# Fitting an antibody to the helices of an AbrB-family protein

The surface this antibody covers is mostly helical. One helix presents a run of glutamates followed by lysines, neighboring loops offer a proline and a methionine, and a leucine and a tyrosine reach in from near the N-terminus. The target is an AbrB/MazE/SpoVT family DNA-binding domain-containing protein from the TACK group, and the binder is an antibody Fv.

Target sequence: MAKLLSKYRIELEKTGLTQLDVYRYPDHDEVRVKTPEGDVVLVKLPSHREAMSIEEFKEYVLKEVKSIKEPKKKKEK

Starting design: VH: EVQLVESGGGLVQPGGSLRLSCATSGYTFPILSQHWMRQAPGKGLEWVAGIYSYSGTISYADSVKGRFTISVDKSKNTLYLQMNSLRAEDTAVYYCARREFYRSGGRFIFRVVWGQGTLVTVSS VL: DIQMTQSPSSLSASVGDRVTITCRASQDIYKHLNWYQQKPGKAPKLLIYYASKLQSGVPSRFSGSGSGTDYTLTISSLQPEDFATYYCQQYYSSPWTFGAGTKVEIK

This is the structural model for those sequences.
Amino acid sequence: MAKLLSKYRIELEKTGLTQLDVYRYPDHDEVRVKTPEGDVVLVKLPSHREAMSIEEFKEYVLKEVKSIKEPKKKKEK
Amino acid sequence: EVQLVESGGGLVQPGGSLRLSCATSGYTFPILSQHWMRQAPGKGLEWVAGIYSYSGTISYADSVKGRFTISVDKSKNTLYLQMNSLRAEDTAVYYCARREFYRSGGRFIFRVVWGQGTLVTVSS
Amino acid sequence: DIQMTQSPSSLSASVGDRVTITCRASQDIYKHLNWYQQKPGKAPKLLIYYASKLQSGVPSRFSGSGSGTDYTLTISSLQPEDFATYYCQQYYSSPWTFGAGTKVEIK
């Protein structure tokens, strides 16, 4: 398990992200990543990483990072 | 309900080319990856190619590398397979498939959606 | 490449029987295994994902188990509509590969 999850980190980091932390809960993982631009993003996974393929894990993290970096702008109300 | 509809199949001579399309109708969830599968008449399933939505990673089965090209037109929500230098062993029903998931009410919802298939026959 | 060895290639069983189909991977796939059902002239239908998770809308008589290299699909009480060919498929790494299929025939 630990050897497999190290592959998840290694492959994620090939996308240019840095994996800072993983928080493991009973039913899912949360992964804190740093972007090349220096932003820190907490990605809440729908499951543990190993329930996804490595490719799906990378896709999910990239999707979440993109959605946070491209949110609707805050409006002053 | 989402439906995937393949088109572009037909009869072609060896060495020829075809372009398959996979159009989406209905509501869709975030797509992580899209794939082409094929099934030769009376045979089992074979994965042909895949494209990942966010990384842009593309991969091919060895049997088709250098001859087939997978691509997506996001504006038309359409997946393509350009097939060149076709051989008799490429004869099959070609299916498109996609992996979708989303979180609803704290639950992980995973599914694989398949099209109905389009027949490619490579014969003299 | 990861090869998937599926057995048996075919079987005949009666309505109500317990049916077991096995799939062996050439290396550990860490439960990254799907089971599909395919009826003649139709696209495959996903039954089980992540080795044991039942897809929405699939009857509870279908179940999956296994880890490492050895995986099993079980139909607890075979029904007439379960006449089909069943495929396992690994999605641990590219290229994705399928078992050769198991044709289930109703006596």
């Amino acid at each position: 398990m630990a050897k497999l999850l190290s592959k998840y980190r290694i492959e994620l980091e090939k996308t240019g992200l840095t994996q800072l932390d993983v928080y493991r809960y009973p039913d899912h993982d949360e992964v804190r990543v740093k972007t090349p631009e220096g932003d820190v993003v907490l990605v809440k996974l729908p499951s543990h990483r190993e329930a996804m393929s490595i490719e799906e894990f990378k896709e999910y993290v990239l999707k979440e990072v993109k959605s946070i970096k491209e949110p609707k702008k805050k409006k002053e109300k | 309900e989402v439906q995937l509809v393949e088109s572009g199949g037909g009869l072609v001579q060896p060495g020829g080319s075809l372009r398959l399309s996979c159009a989406t109708s209905g509501y869709t969830f975030p797509i992580l990856s899209q794939h082409w599968m094929r099934q030769a008449p009376g045979k089992g399933l074979e994965w042909v190619a895949g494209i990942y939505s966010y990384s842009g990673t593309i991969s091919y089965a060895d049997s088709v590398k250098g001859r087939f090209t997978i691509s997506v037109d996001k504006s038309k929500n359409t997946l393509y397979l350009q097939m060149n230098s076709l051989r008799a062993e490429d004869t099959a029903v070609y299916y498109c498939a996609r992996r979708e998931f989303y979180r609803s009410g704290g639950r992980f919802i995973f599914r694989v959606v398949w099209g109905q298939g389009t027949l490619v026959t490579v014969s003299s | 490449d990861i090869q998937m060895t599926q057995s048996p290639s075919s079987l005949s069983a009666s309505v109500g029987d317990r049916v077991t189909i096995t799939c062996r991977a050439s290396q550990d796939i860490y439960k990254h295994l799907n089971w599909y059902q395919q009826k003649p002239g139709k696209a495959p239908k996903l039954l089980i994902y992540y080795a044991s998770k039942l897809q929405s809308g699939v009857p509870s008589r279908f179940s999956g188990s296994g880890s490492g290299t050895d995986y099993t699909l079980t139909i607890s009480s075979l029904q007439p509509e379960d006449f089909a060919t069943y495929y396992c498929q690994q999605y641990y790494s590219s290229p994705w590969t399928f078992g050769a299929g198991t044709k289930v025939e109703i006596k």

Every structure and binding outcome here comes from computation, not experiment. Binder residues are marked heavy or light, and all others belong to the target. Numbering runs sequentially along each chain.

## The charged helix and its neighboring loops

The first variant is heavy Y52→G/Y54→Q/S55→R, all in CDR-H2. Heavy Y52 rests against E55 and E59, and heavy Y54 lies along E59, K63 and K66. Both heavy Y54 and heavy S55 hydrogen-bond to E59. Predicted binding is weaker than for the starting design, and no reliable pose emerges. Removing two rings probably costs packing, but the edits share the result.

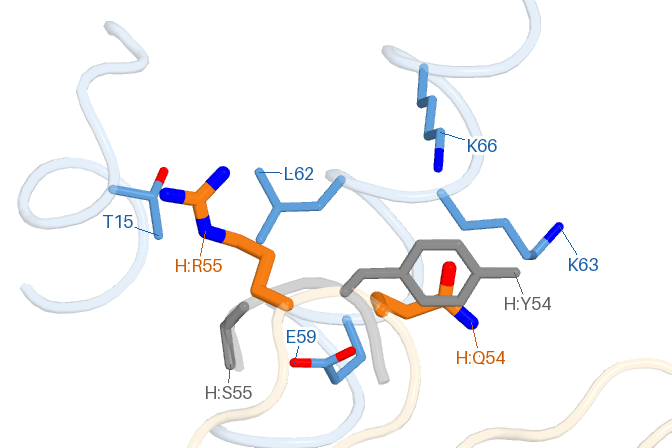
Heavy Y54→Q/S55→R laid onto the earlier pose near E59, K63 and K66, with old side chains gray, new ones orange and target residues blue. Dashes in these pictures mark polar contacts in a single prediction; the text goes by what most predictions agree on, which may be fewer bonds.

Light H32→Y replaces a CDR-L1 histidine that hydrogen-bonds to the backbone of E50 and M52. The variant ranks worse and cannot be placed with confidence. Backbone partners have little freedom to move, so the longer tyrosine may be unable to reproduce those bonds.

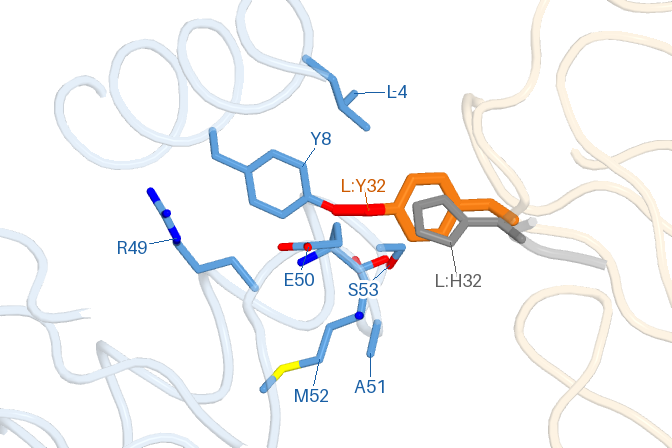
Light H32→Y beside target Y8, E50 and M52.

Heavy Y52→H changes the ring lying against E55 and E59. Predicted affinity is about the same. Histidine keeps both contacts, while heavy F101 gains contact with K63 and light H32 with S53. A smaller ring seems adequate, but the edit is not kept.

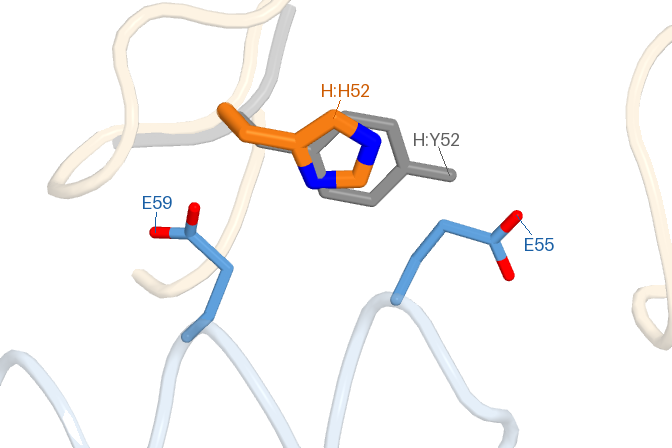
Heavy Y52→H beside target E55 and E59.

Heavy S55→R, now alone, replaces a serine that bonds to E59 through both backbone and side chain. The edit is computed to be unfavorable, with no dependable pose. Although arginine complements glutamate in charge, it may be too bulky for a site that suits a short hydrogen-bond donor.

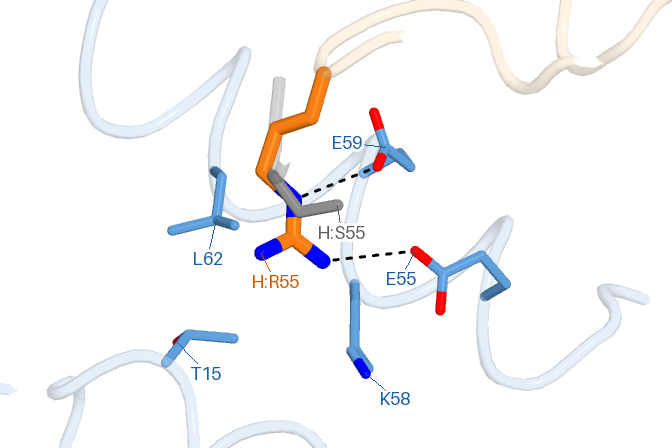
Heavy S55→R near target E55, K58 and E59.

In CDR-H1, heavy P30→Y exchanges a proline that leans on K63. The ranking hardly moves, and proline stays. Tyrosine meets the same lysine, so its extra surface apparently finds nothing more to do.

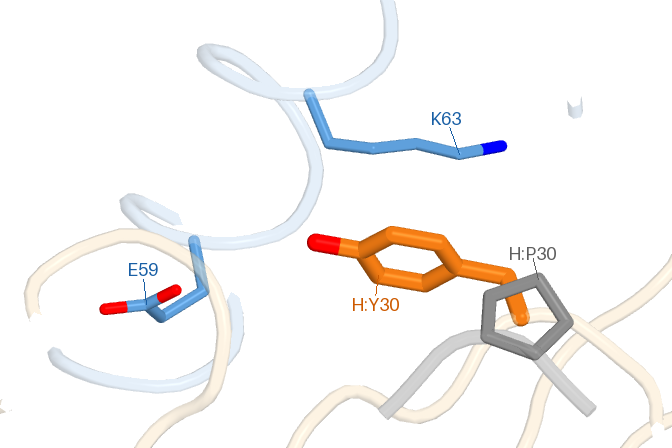
Heavy P30→Y near target E59 and K63.

The next variant combines heavy R99→Y with light Y91→I/Y92→L. Heavy R99, in CDR-H3, forms a salt bridge with E56, while the CDR-L3 tyrosines contact S53 and L4, respectively. Predicted affinity falls, leaving the starting design as the best design so far. With no trustworthy pose, the loss cannot be traced to any one contact or edit.

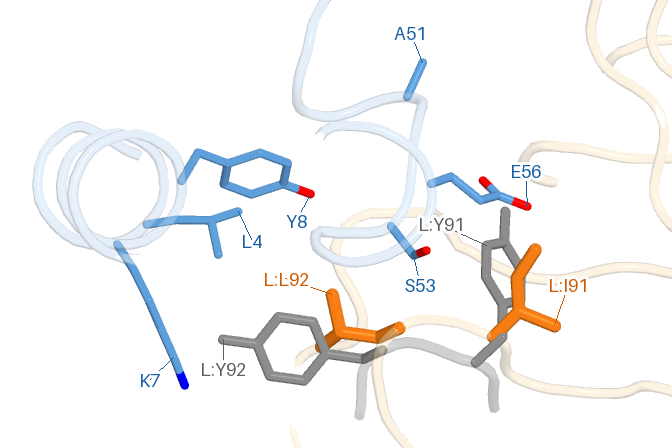
Light Y91→I/Y92→L near target L4, K7 and S53.

Heavy Y54→E puts an acid in place of the ring that lies along E59, K63 and K66. Predicted affinity rises sharply, and this becomes the best design so far. The glutamate keeps the backbone hydrogen bond to E59, reaches L62 and forms salt bridges with K63 and K66. Elsewhere, heavy Y52 gains contact with E56 and heavy F108 with L45, while heavy S55 loses its side-chain bond to E59. Pairing with the basic end of the helix is the likely source of the gain.

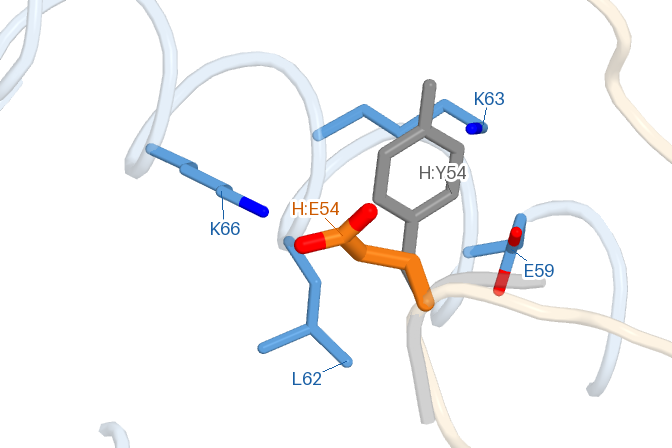
Heavy Y54→E beside target E59, L62, K63 and K66.

## Around the P46–E56 stretch

With heavy E54 carried forward, heavy S33→Y enlarges a CDR-H1 serine that only grazes E56. This variant ranks worse. The tyrosine finds no lasting partner, heavy E54 loses its K63 salt bridge and E59 packing, and heavy S53 loses its backbone bond to E59. Heavy S55 regains a bond to E59, but the added bulk seems to unsettle CDR-H2 overall.

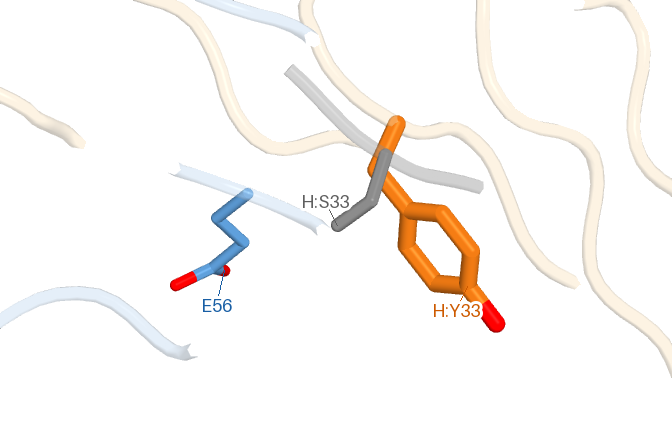
Heavy S33→Y near target E56.

Light Y50→G removes the CDR-L2 ring covering E50 and A51. Predicted binding weakens. Glycine makes no stable contact, heavy F110 comes away from P46 and M52, and heavy E54 loses its bridge to K63. Such scattered losses suggest that the tyrosine helps seat the whole Fv.

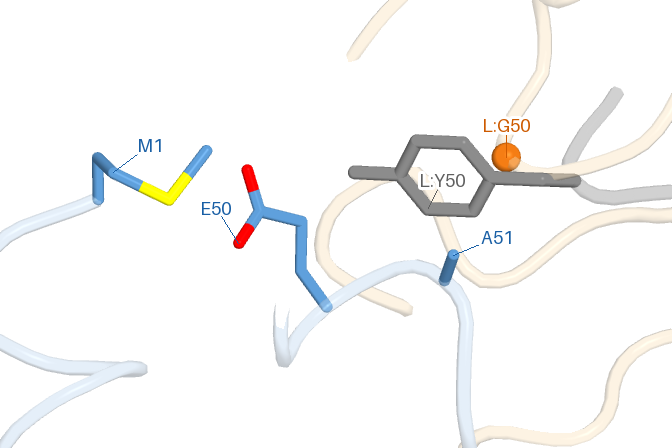
Light Y50→G beside target E50 and A51.

Heavy F110→E swaps out a CDR-H3 phenylalanine nestled against P46 and M52. Predicted affinity falls steeply, and no convincing pose remains. A carboxylate is costly to strip of water, and these nonpolar neighbors probably offer it nothing in return.

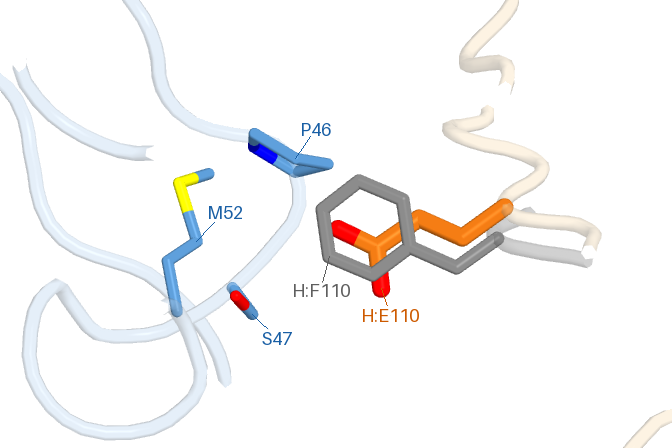
Heavy F110→E near target P46, S47 and M52.

## CDR-L3 and the heavy-chain loops

Heavy S53→P/F108→Y comes together with light Y92→D. Beforehand, heavy S53 makes a backbone hydrogen bond to E59, heavy F108 sits against L45 and P46, and light Y92 brushes L4 and K7. Predicted binding is far stronger, so all three edits enter the best design so far.

The new contacts are modest. Heavy P53, which has no backbone NH to donate, just skims E59. Heavy Y108 keeps P46, and light D92 grazes S53. Heavy S55 recovers its side-chain bond to E59, while heavy E54 leaves L62. These changes do not explain so large a gain, and this variant alone cannot assign the credit.

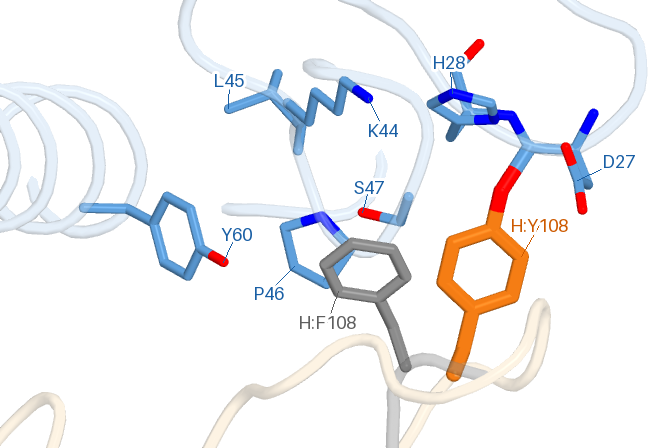
Heavy F108→Y near target L45, P46 and S47.

Heavy R99→Y, this time by itself, replaces the arginine that lies against E56 and pairs with its charge. Predicted affinity holds level, and arginine is retained. Tyrosine scarcely reaches E56, but heavy E54 gains contact with L62 and light Y91 with M52. Either the salt bridge is worth little or the new packing offsets its loss.

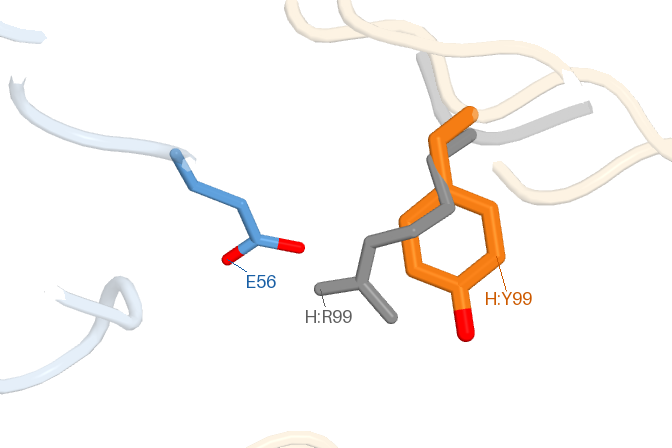
Heavy R99→Y beside target E56.

Light D92→Y restores the original tyrosine where aspartate lightly touches S53. The reversal ranks far worse, which shows that light D92 matters in this design. Tyrosine again brushes L4 and K7, light Y91 trades E56 for S53, and light H32 loses its packing against M52. Aspartate may let its neighbors settle better, or its charge may suit nearby K7, although no salt bridge appears.

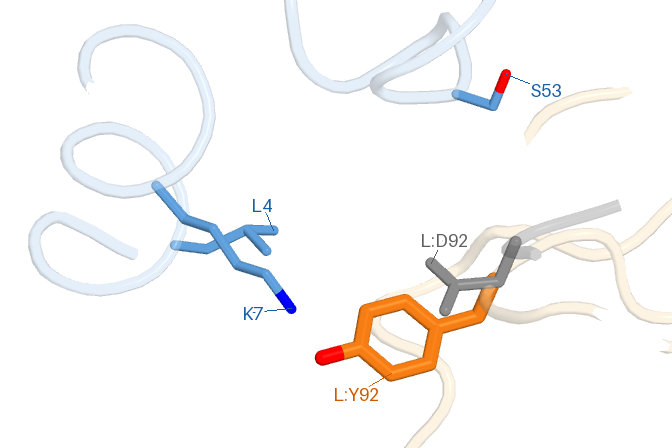
Light D92→Y near target L4, K7 and S53.

Heavy P53→V replaces the proline that skims E59. The edit is computed to be neutral and is not carried forward. Valine restores the backbone bond to E59 and heavy E54 reaches L62, but heavy T57 no longer rests on E55. These shifts may cancel, and proline itself seems dispensable.

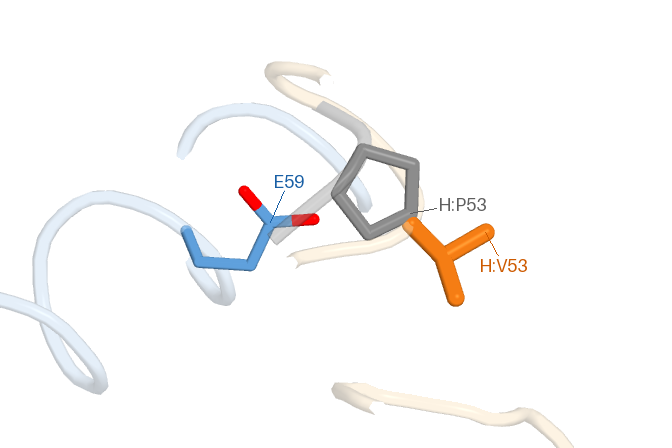
Heavy P53→V beside target E59.

Light P95→K alters a CDR-L3 proline with no persistent target contact. Predicted affinity rises, and the lysine joins the best design so far. It makes no lasting contact either, though light Y91 now meets M52. The effect may be indirect, through a change in loop shape or a longer-range attraction to the target's glutamates.

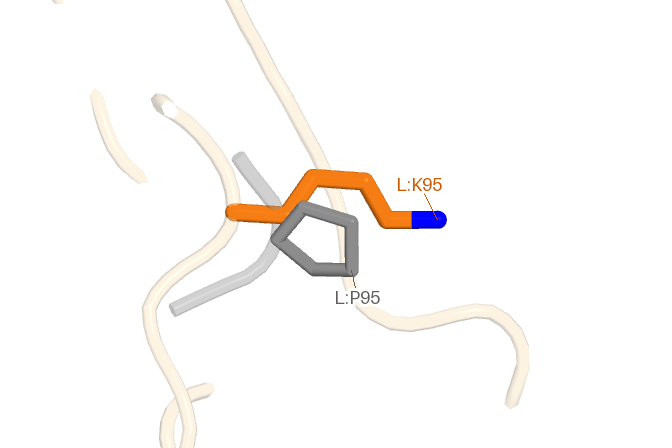
Light P95→K, with no target residue close enough to draw.

## The K63 and P46 sides of the interface

Heavy I31→A/E54→Y/Y108→F involves all three heavy-chain CDRs. Heavy I31 bonds through its backbone to K63, heavy E54 contacts E59 and K63 and bridges to K66, and heavy Y108 rests on P46. The variant ranks about the same and is set aside.

Heavy A31 has no stable contact, heavy Y54 spreads over E59, L62, K63 and K66, and heavy F108 meets D27, H28, P46 and S47. Broader packing may make up for the missing salt bridge, so the advantage of glutamate at heavy 54 could depend on its surroundings.

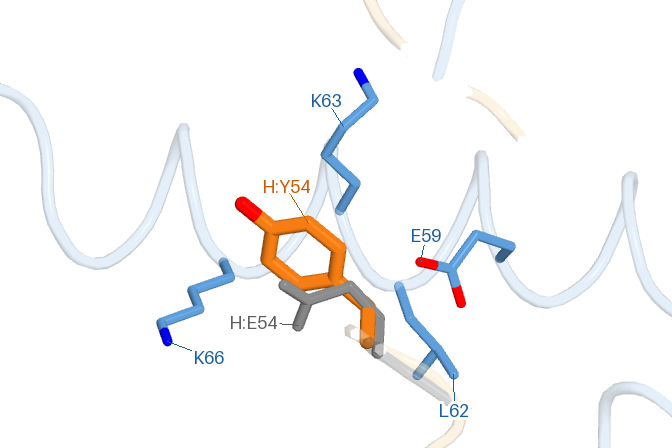
Heavy E54→Y beside target E59, L62, K63 and K66.

On its own, heavy I31→A trims the CDR-H1 residue whose backbone bonds to K63. Predicted binding is essentially unchanged, and isoleucine remains. Here alanine keeps the bond, suggesting that the larger side chain adds little.

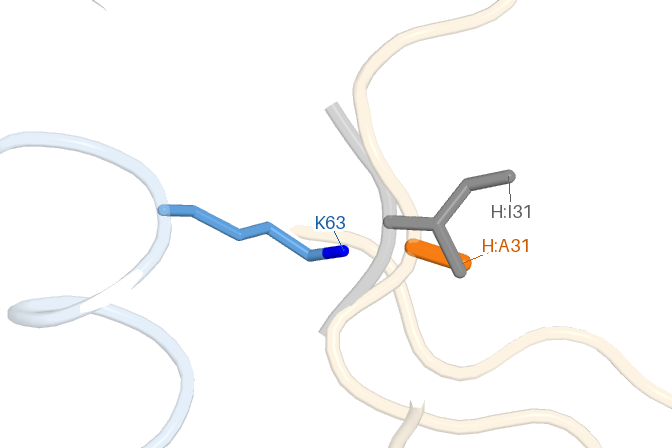
Heavy I31→A beside target K63.

Heavy F110→H puts a more polar ring where phenylalanine contacts P46, S47 and M52. The ranking stays about level, so phenylalanine is kept. Histidine holds no steady contact with the target. Glutamate's earlier penalty therefore probably came more from its charge than from lost packing.

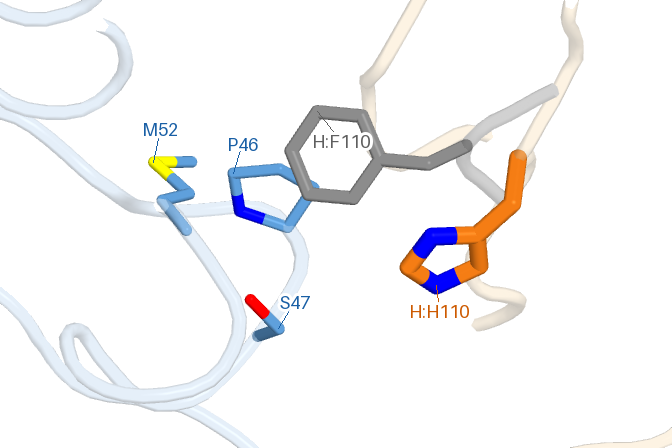
Heavy F110→H near target P46, S47 and M52.

## The whole interface

The best design overall carries heavy S53→P/Y54→E/F108→Y and light Y92→D/P95→K. It ranks far better than the start, and its interface is predicted with confidence.

Final design: VH: EVQLVESGGGLVQPGGSLRLSCATSGYTFPILSQHWMRQAPGKGLEWVAGIYPESGTISYADSVKGRFTISVDKSKNTLYLQMNSLRAEDTAVYYCARREFYRSGGRYIFRVVWGQGTLVTVSS VL: DIQMTQSPSSLSASVGDRVTITCRASQDIYKHLNWYQQKPGKAPKLLIYYASKLQSGVPSRFSGSGSGTDYTLTISSLQPEDFATYYCQQYDSSKWTFGAGTKVEIK

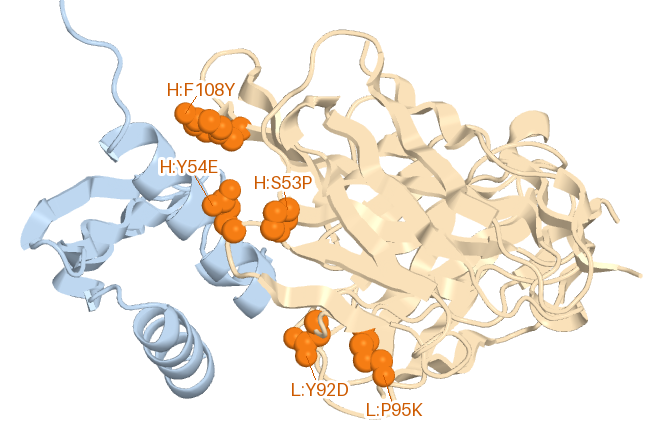
The final complex, with the target pale blue, the binder pale orange and side chains that differ from the start as orange spheres.

Along the charged helix, the predictions favor glutamate at heavy 54, facing K63 and K66, although tyrosine keeps pace when accompanied by other edits. Beside E55 and E59, they favor a small hydrogen-bonding serine at heavy 55 and accept either tyrosine or histidine at heavy 52. Heavy 30, 31, 53 and 99 each tolerate the single replacement tried.

Around E50 to M52, predicted binding is best with histidine at light 32 to bond to the target backbone and tyrosine at light 50 to cover it. CDR-L3 does better with aspartate at light 92 and lysine at light 95, despite their scant direct contact. Rings at heavy 108 and 110 cover P46, with some latitude in which ring is used.

The predictions argue most strongly against an acid at heavy 110 and a return to tyrosine at light 92. They also disfavor stripping the ring from light 50 and adding bulk at heavy 33, heavy 55 or light 32.